Tuning an antibody against a bacterial ester cyclase

The target, a bacterial ester cyclase or one domain of it: MTSYFKAIRSAFDDRSIRRGIIIAEGQLVACQTWIEGTFVREFTMSPAGPLPPNGRRVIFDLINIFRFDDQGRLVEEWVRTDYRSFLRQLGAEGR

The starting antibody Fv, each chain numbered sequentially: VH: EVKLEESGAELVRPGASVTLSCAASGYIFTDAAMHWVKQPPVGGLEWIGTLFEEIDFAAYNQNFKGRATLTADKSSSTAYMELRSLTSEDSAVYYCTRGGEQKGFFFFIKALDYWGQGTSVTVSS VL: DIQMTQSPSSLSASLGGKVTITCQSSQDIRDRLGWYQHKPGKGPRLLIHYASNLQPDIPSRFSGSGSGRDYSFSISNLEPEDTATYYCLQYFRHPLTFGAGTKLELK

Backbone model:
């Protein structure tokens, strides 16, 4: 189970989630996901340290792979994103 | 057991560049950031910068801006620091040190939990 | 930048005694503080992370406390191998910054 939704809820208002391409094979589902929100509270989960809110609309562009068990329960999730773009939108300094 | 093995001592001329290496073992190299720290002959410790290669994140101390470049080779689990335009003030022991391992979607600054033995760099005319 | 003010700069103490070293940060660092032991010819050794959490295999005679901007580190029942320089490090925000260090000698 992933807790990244909880961290997003803690710092962002007016959140929305949109799915794009969805591919399923057996117990695996892969999808494009966009999570949007307005950055209005401190975001603590940053490789640069806690980031103050900047009031901007931010878009997280994700690829998810979900694996389900025989009872249809989510048992594993893999997530990838462009971290450089993500951190830049939050006002984090990178390379 | 986590080990960070640094390259051997360097003797270089002013104005030159040096590249130091830090070979990591005993953990998944891409699960942790690598940092570099300077210890001059007199004085304390100064952080140079960090590279978390897996997420393409780097940050540098302003005092080394433009002169230091951190890179890594995942296939050999080796971190590198290039330091350019050397002066006598760069004569020091340089440490590589890792941030604690982390996995997940979001990442933090972690305590520096393992250190190399240090590489001595001497800049002389 | 977060400045770390460490004191004292040096200590002389007796075997079996107790010493306390302090670090004050210029900003609240929310317990993102490490304490390090550094001996000549070796890399520093992390003793305590998150202000008060002992690393594995570190004896309980080492301790850390504090919060906000004010942090303390103590060694009780001093042993000969405790002769070293000790540093605090804040890892709350970049640049990471160390205290100036405390050189401990046993008489």
């Amino acid at each position: 189970m992933t807790s990244y939704f909880k961290a997003i809820r803690s710092a962002f208002d007016d959140r929305s989630i949109r799915r794009g391409i969805i591919i399923a094979e057996g117990q695996l589902v892969a999808c494009q996901t966009w999570i949007e929100g307005t950055f209005v509270r401190e975001f603590t989960m940053s490789p640069a340290g806690p980031l103050p809110p900047n009031g901007r609309r931010v878009i997280f562009d994700l690829i998810n792979i979900f694996r389900f068990d025989d009872q249809g329960r989510l048992v594993e999730e893999w997530v990838r994103t462009d971290y450089r773009s993500f951190l830049r939108q939050l006002g984090a300094e990178g390379r | 057991e986590v080990k960070l093995e640094e390259s051997g001592a360097e003797l270089v001329r002013p104005g030159a560049s040096v590249t130091l290496s830090c070979a990591a073992s005993g953990y998944i190299f891409t699960d942790a950031a690598m940092h570099w720290v300077k210890q001059p002959p007199v004085g304390g410790l100064e952080w140079i910068g960090t590279l978390f290669e897996e997420i393409d994140f780097a940050a540098y101390n302003q005092n080394f801006k433009g002169r230091a470049t951190l890179t890594a080779d995942k296939s050999s689990s080796t971190a590198y620091m290039e330091l350019r335009s050397l002066t006598s003030e760069d004569s020091a022991v340089y440490y590589c040190t890792r941030g604690g391992e982390q996995k997940g979607f979001f990442f933090f600054i972690k305590a520096l939990d393992y250190w190399g033995q240090g590489t001595s760099v001497t800049v002389s005319s | 930048d977060i400045q770390m003010t460490q004191s004292p700069s040096s200590l002389s103490a007796s075997l079996g005694g107790k010493v306390t070293i302090t670090c004050q940060s210029s900003q609240d660092i929310r317990d993102r503080l490490g304490w390090y032991q550094h001996k000549p010819g070796k890399g520093p050794r992390l003793l305590i992370h998150y202000a008060s959490n002992l690393q594995p295999d570190i004896p309980s005679r080492f301790s850390g406390s504090g919060s906000g901007r004010d942090y303390s580190f103590s060694i009780s029942n001093l042993e000969p191998e405790d002769t070293a320089t000790y540093y605090c490090l804040q890892y709350f925000r970049h640049p990471l910054t160390f205290g100036a260090g405390t050189k401990l000698e046993l008489k």

All structures and binding outcomes here are computed predictions, not measurements.

What does H:I109P do in CDR-H3? (H: and L: mark the antibody's heavy and light chains; unprefixed residues are the target's.)

Prediction: computed binding goes down, so the starting design remains the reference. H:Ile109 rests against Ala48 and Gly49 in a target loop, whereas proline only grazes Thr44. Nearby, H:Phe107 loses its backbone hydrogen bond with Ser46, suggesting that the rigid ring shifts how the two loops meet.

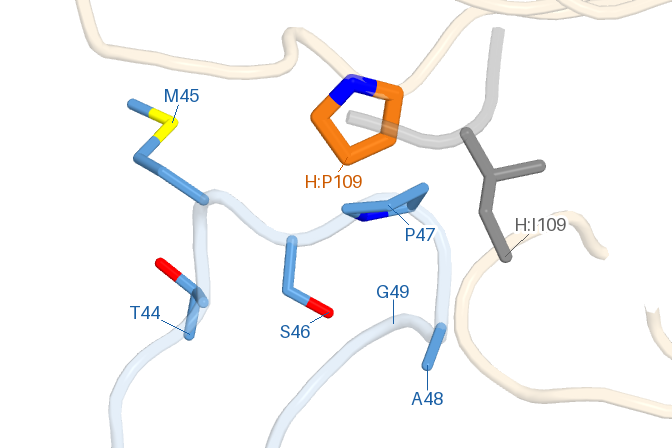
H:I109P beside target residues Thr44 to Gly49, with the old side chain gray, the new one orange and the target blue. In every panel, a dashed line is a polar contact in that particular model; the text follows the consensus of the predictions, so the two can differ.

How does the larger ring of H:F108W fare next door?

Prediction: computed binding holds about level, and the reference stays. Tryptophan leans on Met45 just as phenylalanine does, finding no new partner for its extra surface. A salt bridge from H:Asp56 to Arg95 disappears at no evident cost.

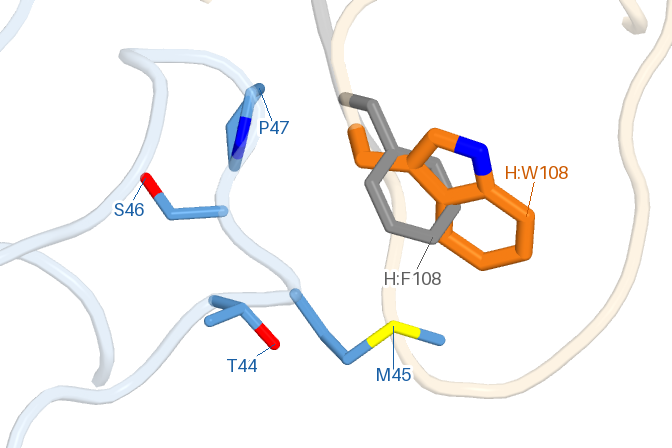
H:F108W with target residues Thr44 to Pro47.

What happens when two aromatic rings become leucines in H:F105L + L:F92L?

Prediction: computed binding goes up, and this pair enters the reference. H:Leu105 keeps the phenylalanine's contacts with Tyr4, Leu62, Val79 and Thr81 and the backbone hydrogen bond to Tyr83. It also reaches Arg80, which now forms a salt bridge with H:Glu54. In CDR-L3, L:Leu92 takes over the contact with Pro50, and L:Arg93 settles against that proline too. This round alone cannot divide the credit between the replacements.

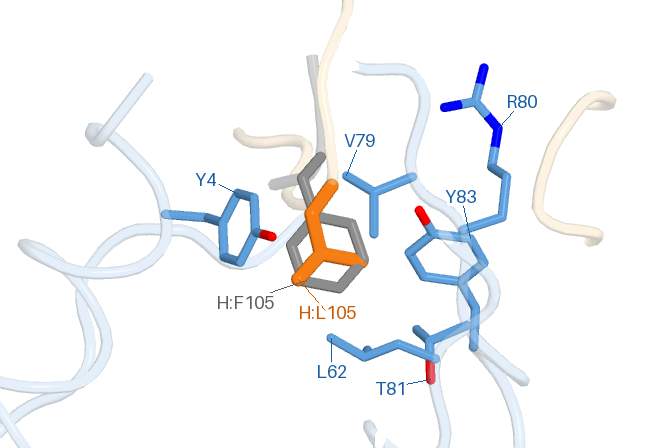
H:F105L with target residues Tyr4, Leu62, Val79, Arg80, Thr81 and Tyr83.

What if L:L92G removes that light-chain side chain altogether?

Prediction: down goes computed binding. Glycine merely brushes Gly49 and Pro50, and L:Arg93 loses its hydrogen bond to the Pro50 backbone. Leucine probably both covers the nonpolar proline ring and steadies its own neighbor.

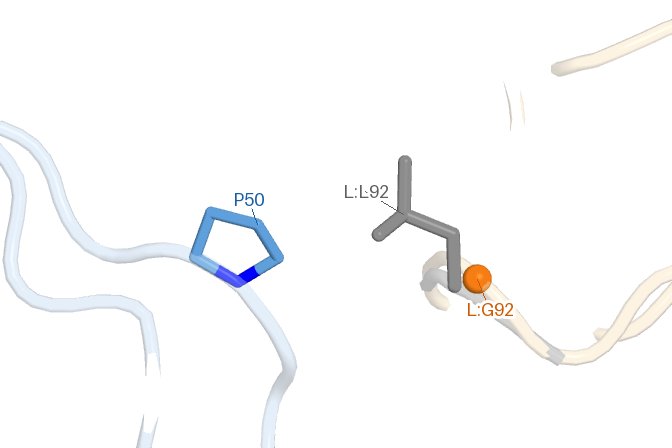
L:L92G with target residue Pro50.

What does proline do to CDR-H3 in H:F108P?

Prediction: computed binding goes up, and H:Pro108 is carried forward. The smaller ring still touches Met45, while H:Phe106 loses a contact with Phe60, so the contacts do not explain the gain. Proline restricts the backbone and may hold the loop in a useful shape.

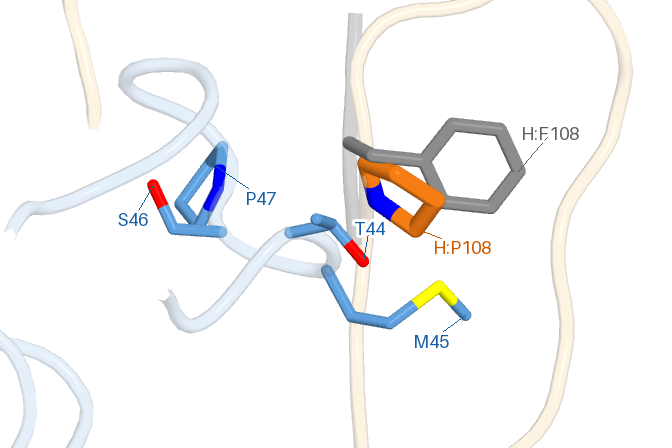
H:F108P with target residues Thr44 to Pro47.

How does the loop respond to H:L105G + H:I109P?

Prediction: computed binding goes down sharply. Glycine gives up the leucine's nonpolar contacts and the hydrogen bond to Tyr83, leaving only faint contact with Tyr4, Val79 and Tyr83. H:Pro109 lies along Pro47, Ala48 and Gly49, where isoleucine now meets only Gly49. The emptied space at H:105 is a plausible cause, but proline at H:109 was unfavorable earlier, and both may contribute.

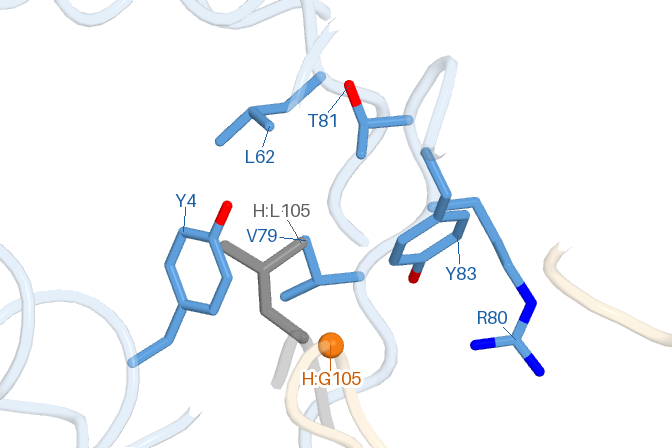
H:L105G with target residues Tyr4, Leu62, Val79, Arg80, Thr81 and Tyr83.

What does H:L105A do on its own?

Prediction: it sends computed binding far down. Alanine preserves the hydrogen bond to Tyr83, but its methyl group reaches only Val79. H:Phe106 also leaves Ala7 and Ile8, and new backbone hydrogen bonds from H:Phe107 to Met45 and Ser46 do not compensate. This pocket between a helix and the target's strands appears to need filling.

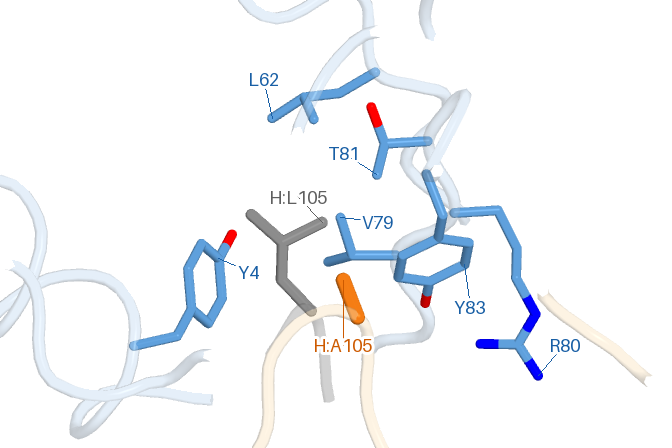
H:L105A with target residues Tyr4, Leu62, Val79, Arg80, Thr81 and Tyr83.

Back in CDR-L3, what comes of L:H94Y?

Prediction: computed binding is essentially unchanged, and histidine stays. It only skims Pro47 and Ala48, while tyrosine sits more firmly on Ala48 and L:Arg93 gains a salt bridge with Glu42. Added contacts evidently need not bring a better result.

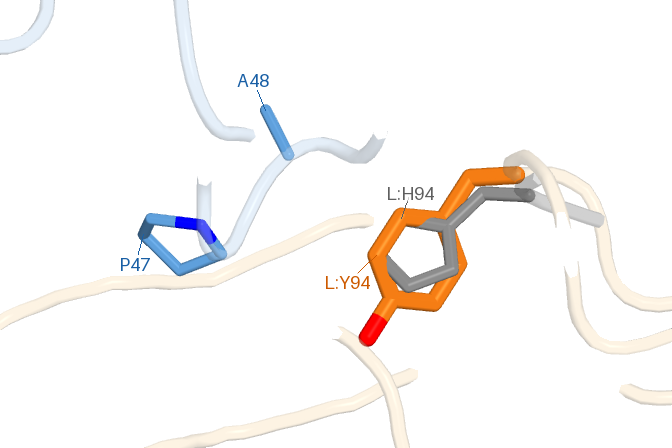
L:H94Y with target residues Pro47 and Ala48.

What is the effect of removing a CDR-H2 charge with H:E54Q?

Prediction: computed binding hardly moves, so the reference keeps glutamate. The salt bridge with Arg80 becomes a hydrogen bond from glutamine, and H:Gly104 loses its backbone hydrogen bond to the same arginine. A neutral polar partner seems sufficient here.

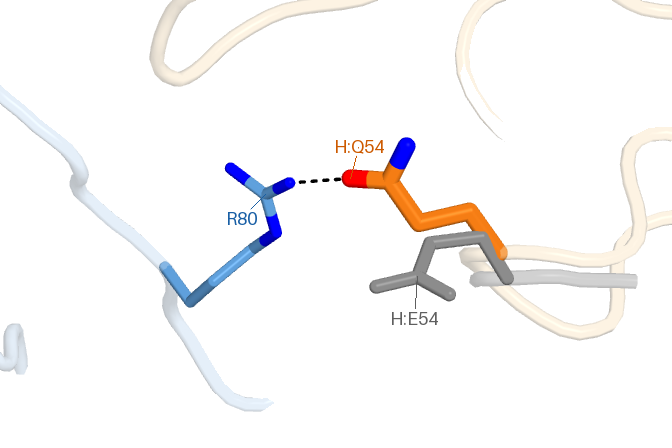
H:E54Q with target residue Arg80.

And what about exchanging a nearby acid for a ring, in H:D56Y?

Prediction: computed binding stays about the same, and the replacement is not kept. Aspartate pairs with Arg84 and, in some models, Arg95, while tyrosine finds no lasting partner. These salt bridges may be worth little because water competes well for exposed charges.

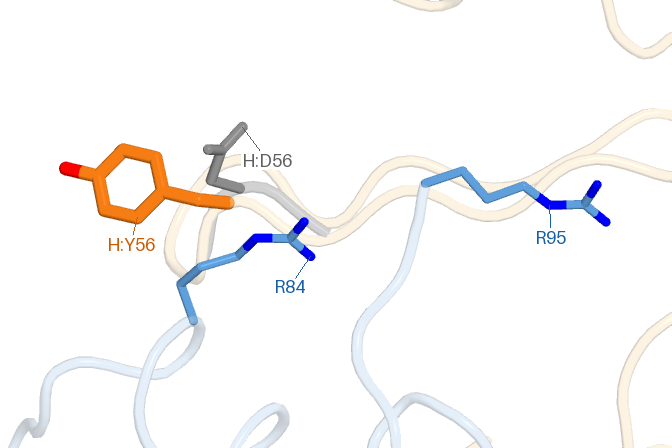
H:D56Y with target residues Arg84 and Arg95.

Where does H:F107L + H:P108Q take the design?

Prediction: computed binding goes down. H:Leu107 keeps the contact with Tyr83 and adds a backbone hydrogen bond with Ser46, and H:Gln108 still meets Met45. However, H:Gly104 and H:Leu105 both let go of Arg80. Losing the aromatic ring or the proline's stiffness could be responsible, and the pair does not tell us which.

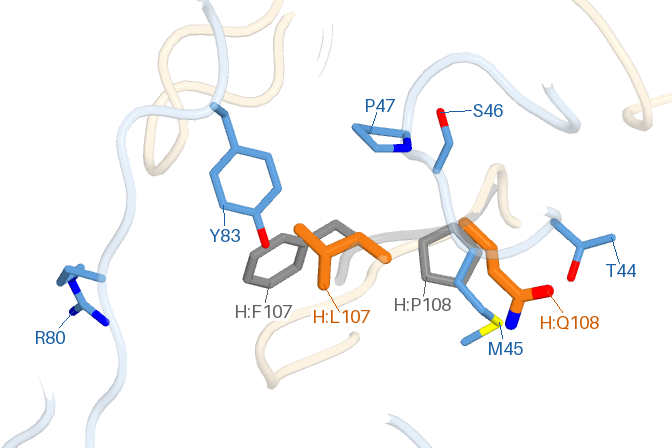
H:F107L + H:P108Q with target residues Thr44 to Pro47, Arg80 and Tyr83.

What follows from changing only the proline, with H:P108Y?

Prediction: computed binding goes down steeply. Tyrosine maintains contact with Met45 and H:Phe52 gains one with Pro47, but the hydrogen bonds from H:Gly104 to Arg80 and from L:Arg93 to Pro50 vanish. Bulk alone is a doubtful explanation, since tryptophan matched phenylalanine in the starting design. Loop shape may matter more, though the contacts leave the size of the drop unexplained.

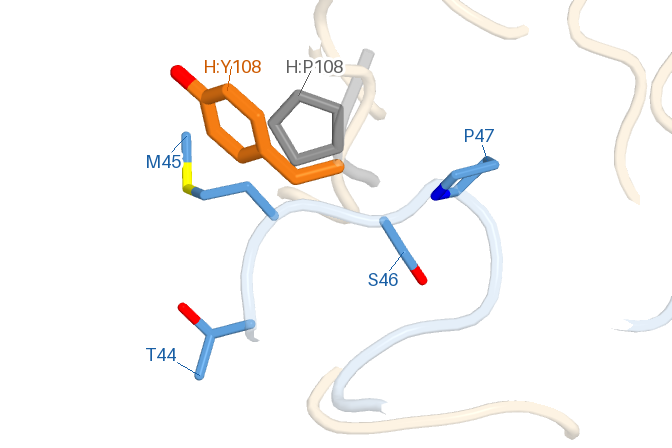
H:P108Y with target residues Thr44 to Pro47.

What happens when H:L105F restores the original heavy-chain ring?

Prediction: computed binding goes down. Phenylalanine meets Tyr4, Leu62, Val79 and Thr81 and keeps the hydrogen bond to Tyr83, but neither it nor H:Gly104 holds Arg80. This isolates a benefit of H:Leu105, whose shape probably suits the pocket better than a broad, flat ring.

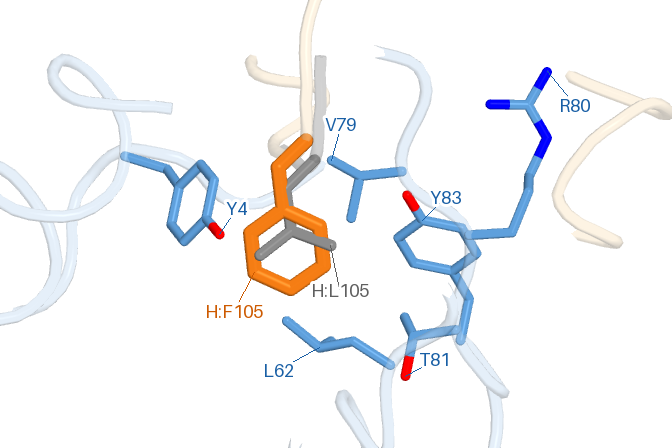
H:L105F with target residues Tyr4, Leu62, Val79, Arg80, Thr81 and Tyr83.

What about the matching reversal in the light chain, L:L92F?

Prediction: here too, computed binding goes down, so each leucine contributes in this reference. Either side chain covers Pro50, but with phenylalanine, H:Gly104 and H:Leu105 lose their hold on Arg80. Given the glycine result, a medium-sized nonpolar group seems to fit best, perhaps by influencing how the whole antibody sits.

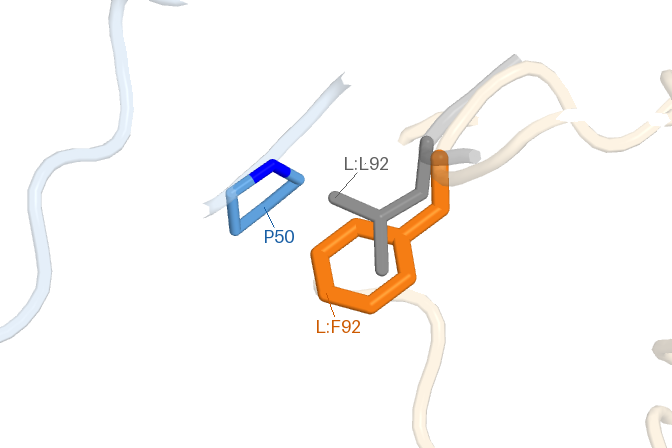
L:L92F with target residue Pro50.

What does the swap of acid for amide in H:D31N do in CDR-H1?

Prediction: computed binding goes up, and H:Asn31 joins the reference. Neither residue makes a consistent contact with the target, so the interface offers no direct explanation. An effect on overall charge or loop conformation is possible.

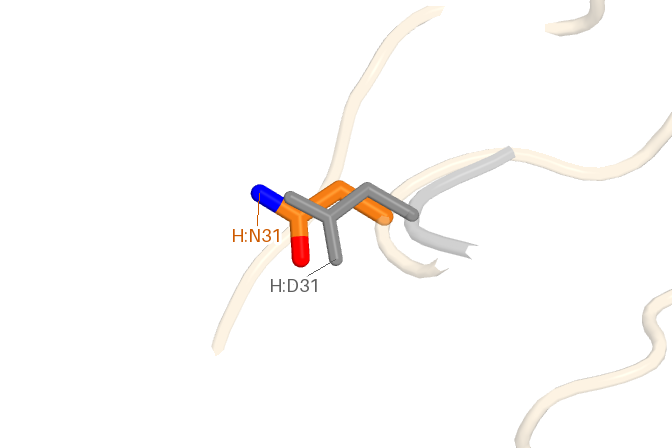
H:D31N, with no target residue close enough to be drawn.

How does leucine's isomer perform in H:L105I?

Prediction: computed binding goes down by a wide margin. Isoleucine still touches Tyr4, Leu62, Val79 and Thr81, but the hydrogen bond to Tyr83 is gone, and Arg80 separates from this residue, H:Gly104 and H:Glu54. Isoleucine branches closer to the backbone, which may disturb the loop's seating. Matching size and hydrophobicity is apparently not enough.

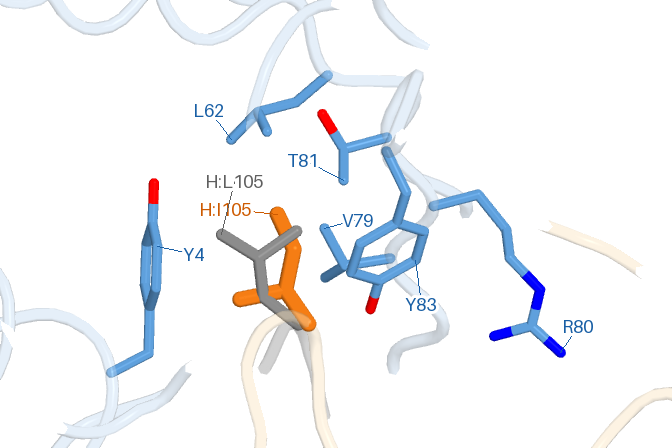
H:L105I with target residues Tyr4, Leu62, Val79, Arg80, Thr81 and Tyr83.

What does adding a small side chain with H:G104S bring?

Prediction: computed binding goes down, and glycine stays. Its backbone hydrogen bond to Arg80 gives way to glancing contacts between serine and Tyr4, Val79, Arg80 and Tyr83. Since the glutamine at H:54 broke that bond harmlessly, the cost may instead come from crowding or from losing a backbone shape that glycine allows.

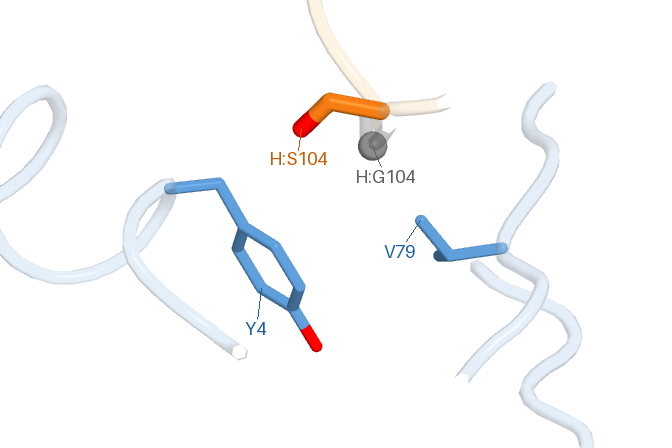
H:G104S with target residues Tyr4 and Val79.

How does H:P108Y fare now that the reference carries H:Asn31?

Prediction: once again, computed binding goes far down. Tyrosine keeps Met45, and H:Phe52 and H:Phe107 gain contacts along the same target loop. Meanwhile H:Gly104 and H:Leu105 release Arg80, and H:Asp56 releases Arg84. The repeated result supports a preference for proline, possibly through its control of the loop.

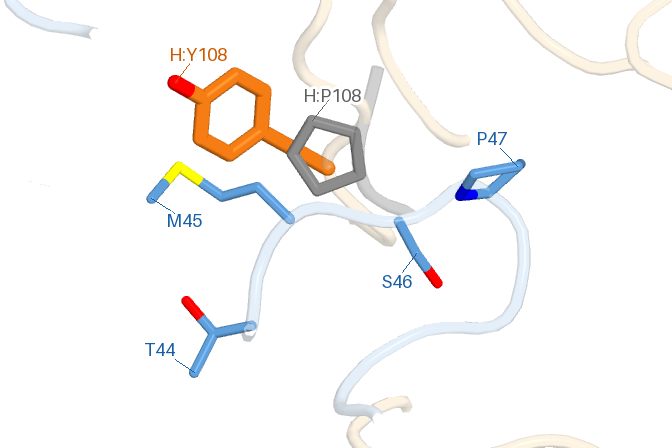
H:P108Y with target residues Thr44 to Pro47.

The best design overall carries H:D31N + H:F105L + H:F108P + L:F92L. Its computed binding is far above that of the start, and its interface is modelled with confidence.

Its sequence: VH: EVKLEESGAELVRPGASVTLSCAASGYIFTNAAMHWVKQPPVGGLEWIGTLFEEIDFAAYNQNFKGRATLTADKSSSTAYMELRSLTSEDSAVYYCTRGGEQKGLFFPIKALDYWGQGTSVTVSS VL: DIQMTQSPSSLSASLGGKVTITCQSSQDIRDRLGWYQHKPGKGPRLLIHYASNLQPDIPSRFSGSGSGRDYSFSISNLEPEDTATYYCLQYLRHPLTFGAGTKLELK

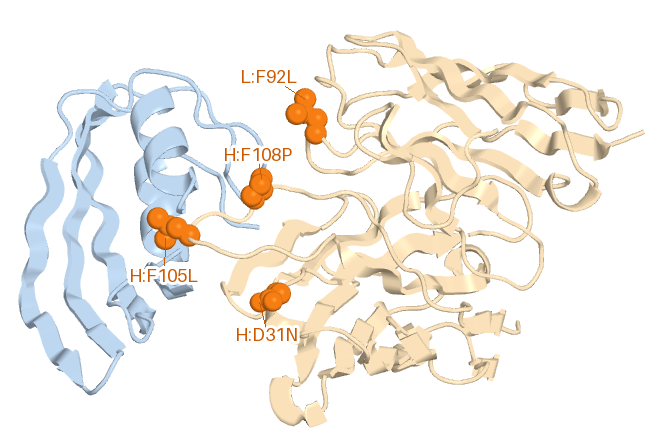
The whole final complex, with the target pale blue, the antibody pale orange and the side chains that differ from the start as orange spheres.

The predictions favor a well-fitted nonpolar core supplied by CDR-H3. The pocket formed by Tyr4, Leu62, Val79, Arg80 and Thr81 prefers leucine at H:105, with a backbone hydrogen bond to Tyr83 and glycine before it at H:104. Alongside, H:Phe106 meets Tyr4, Ala7, Ile8, Phe43, Met45 and Phe86, while H:Phe107, H:Ile55 and H:Phe57 together cover Tyr83, Pro47, Ala48 and Leu87. These nonpolar residues look important, though none was replaced on its own.

Along the target loop, the predictions favor proline at H:108 against Met45, isoleucine at H:109 against Gly49, and leucine at L:92 against Pro50, next to the hydrogen bond from L:Arg93. Charge seems more negotiable: H:54 can be neutral and polar, H:56 can forgo its salt bridges, and asparagine is preferred to aspartate at H:31. The choices to avoid, by these predictions, are tiny, aromatic or beta-branched side chains at H:105, serine at H:104, tyrosine at H:108, proline at H:109, and glycine or phenylalanine at L:92.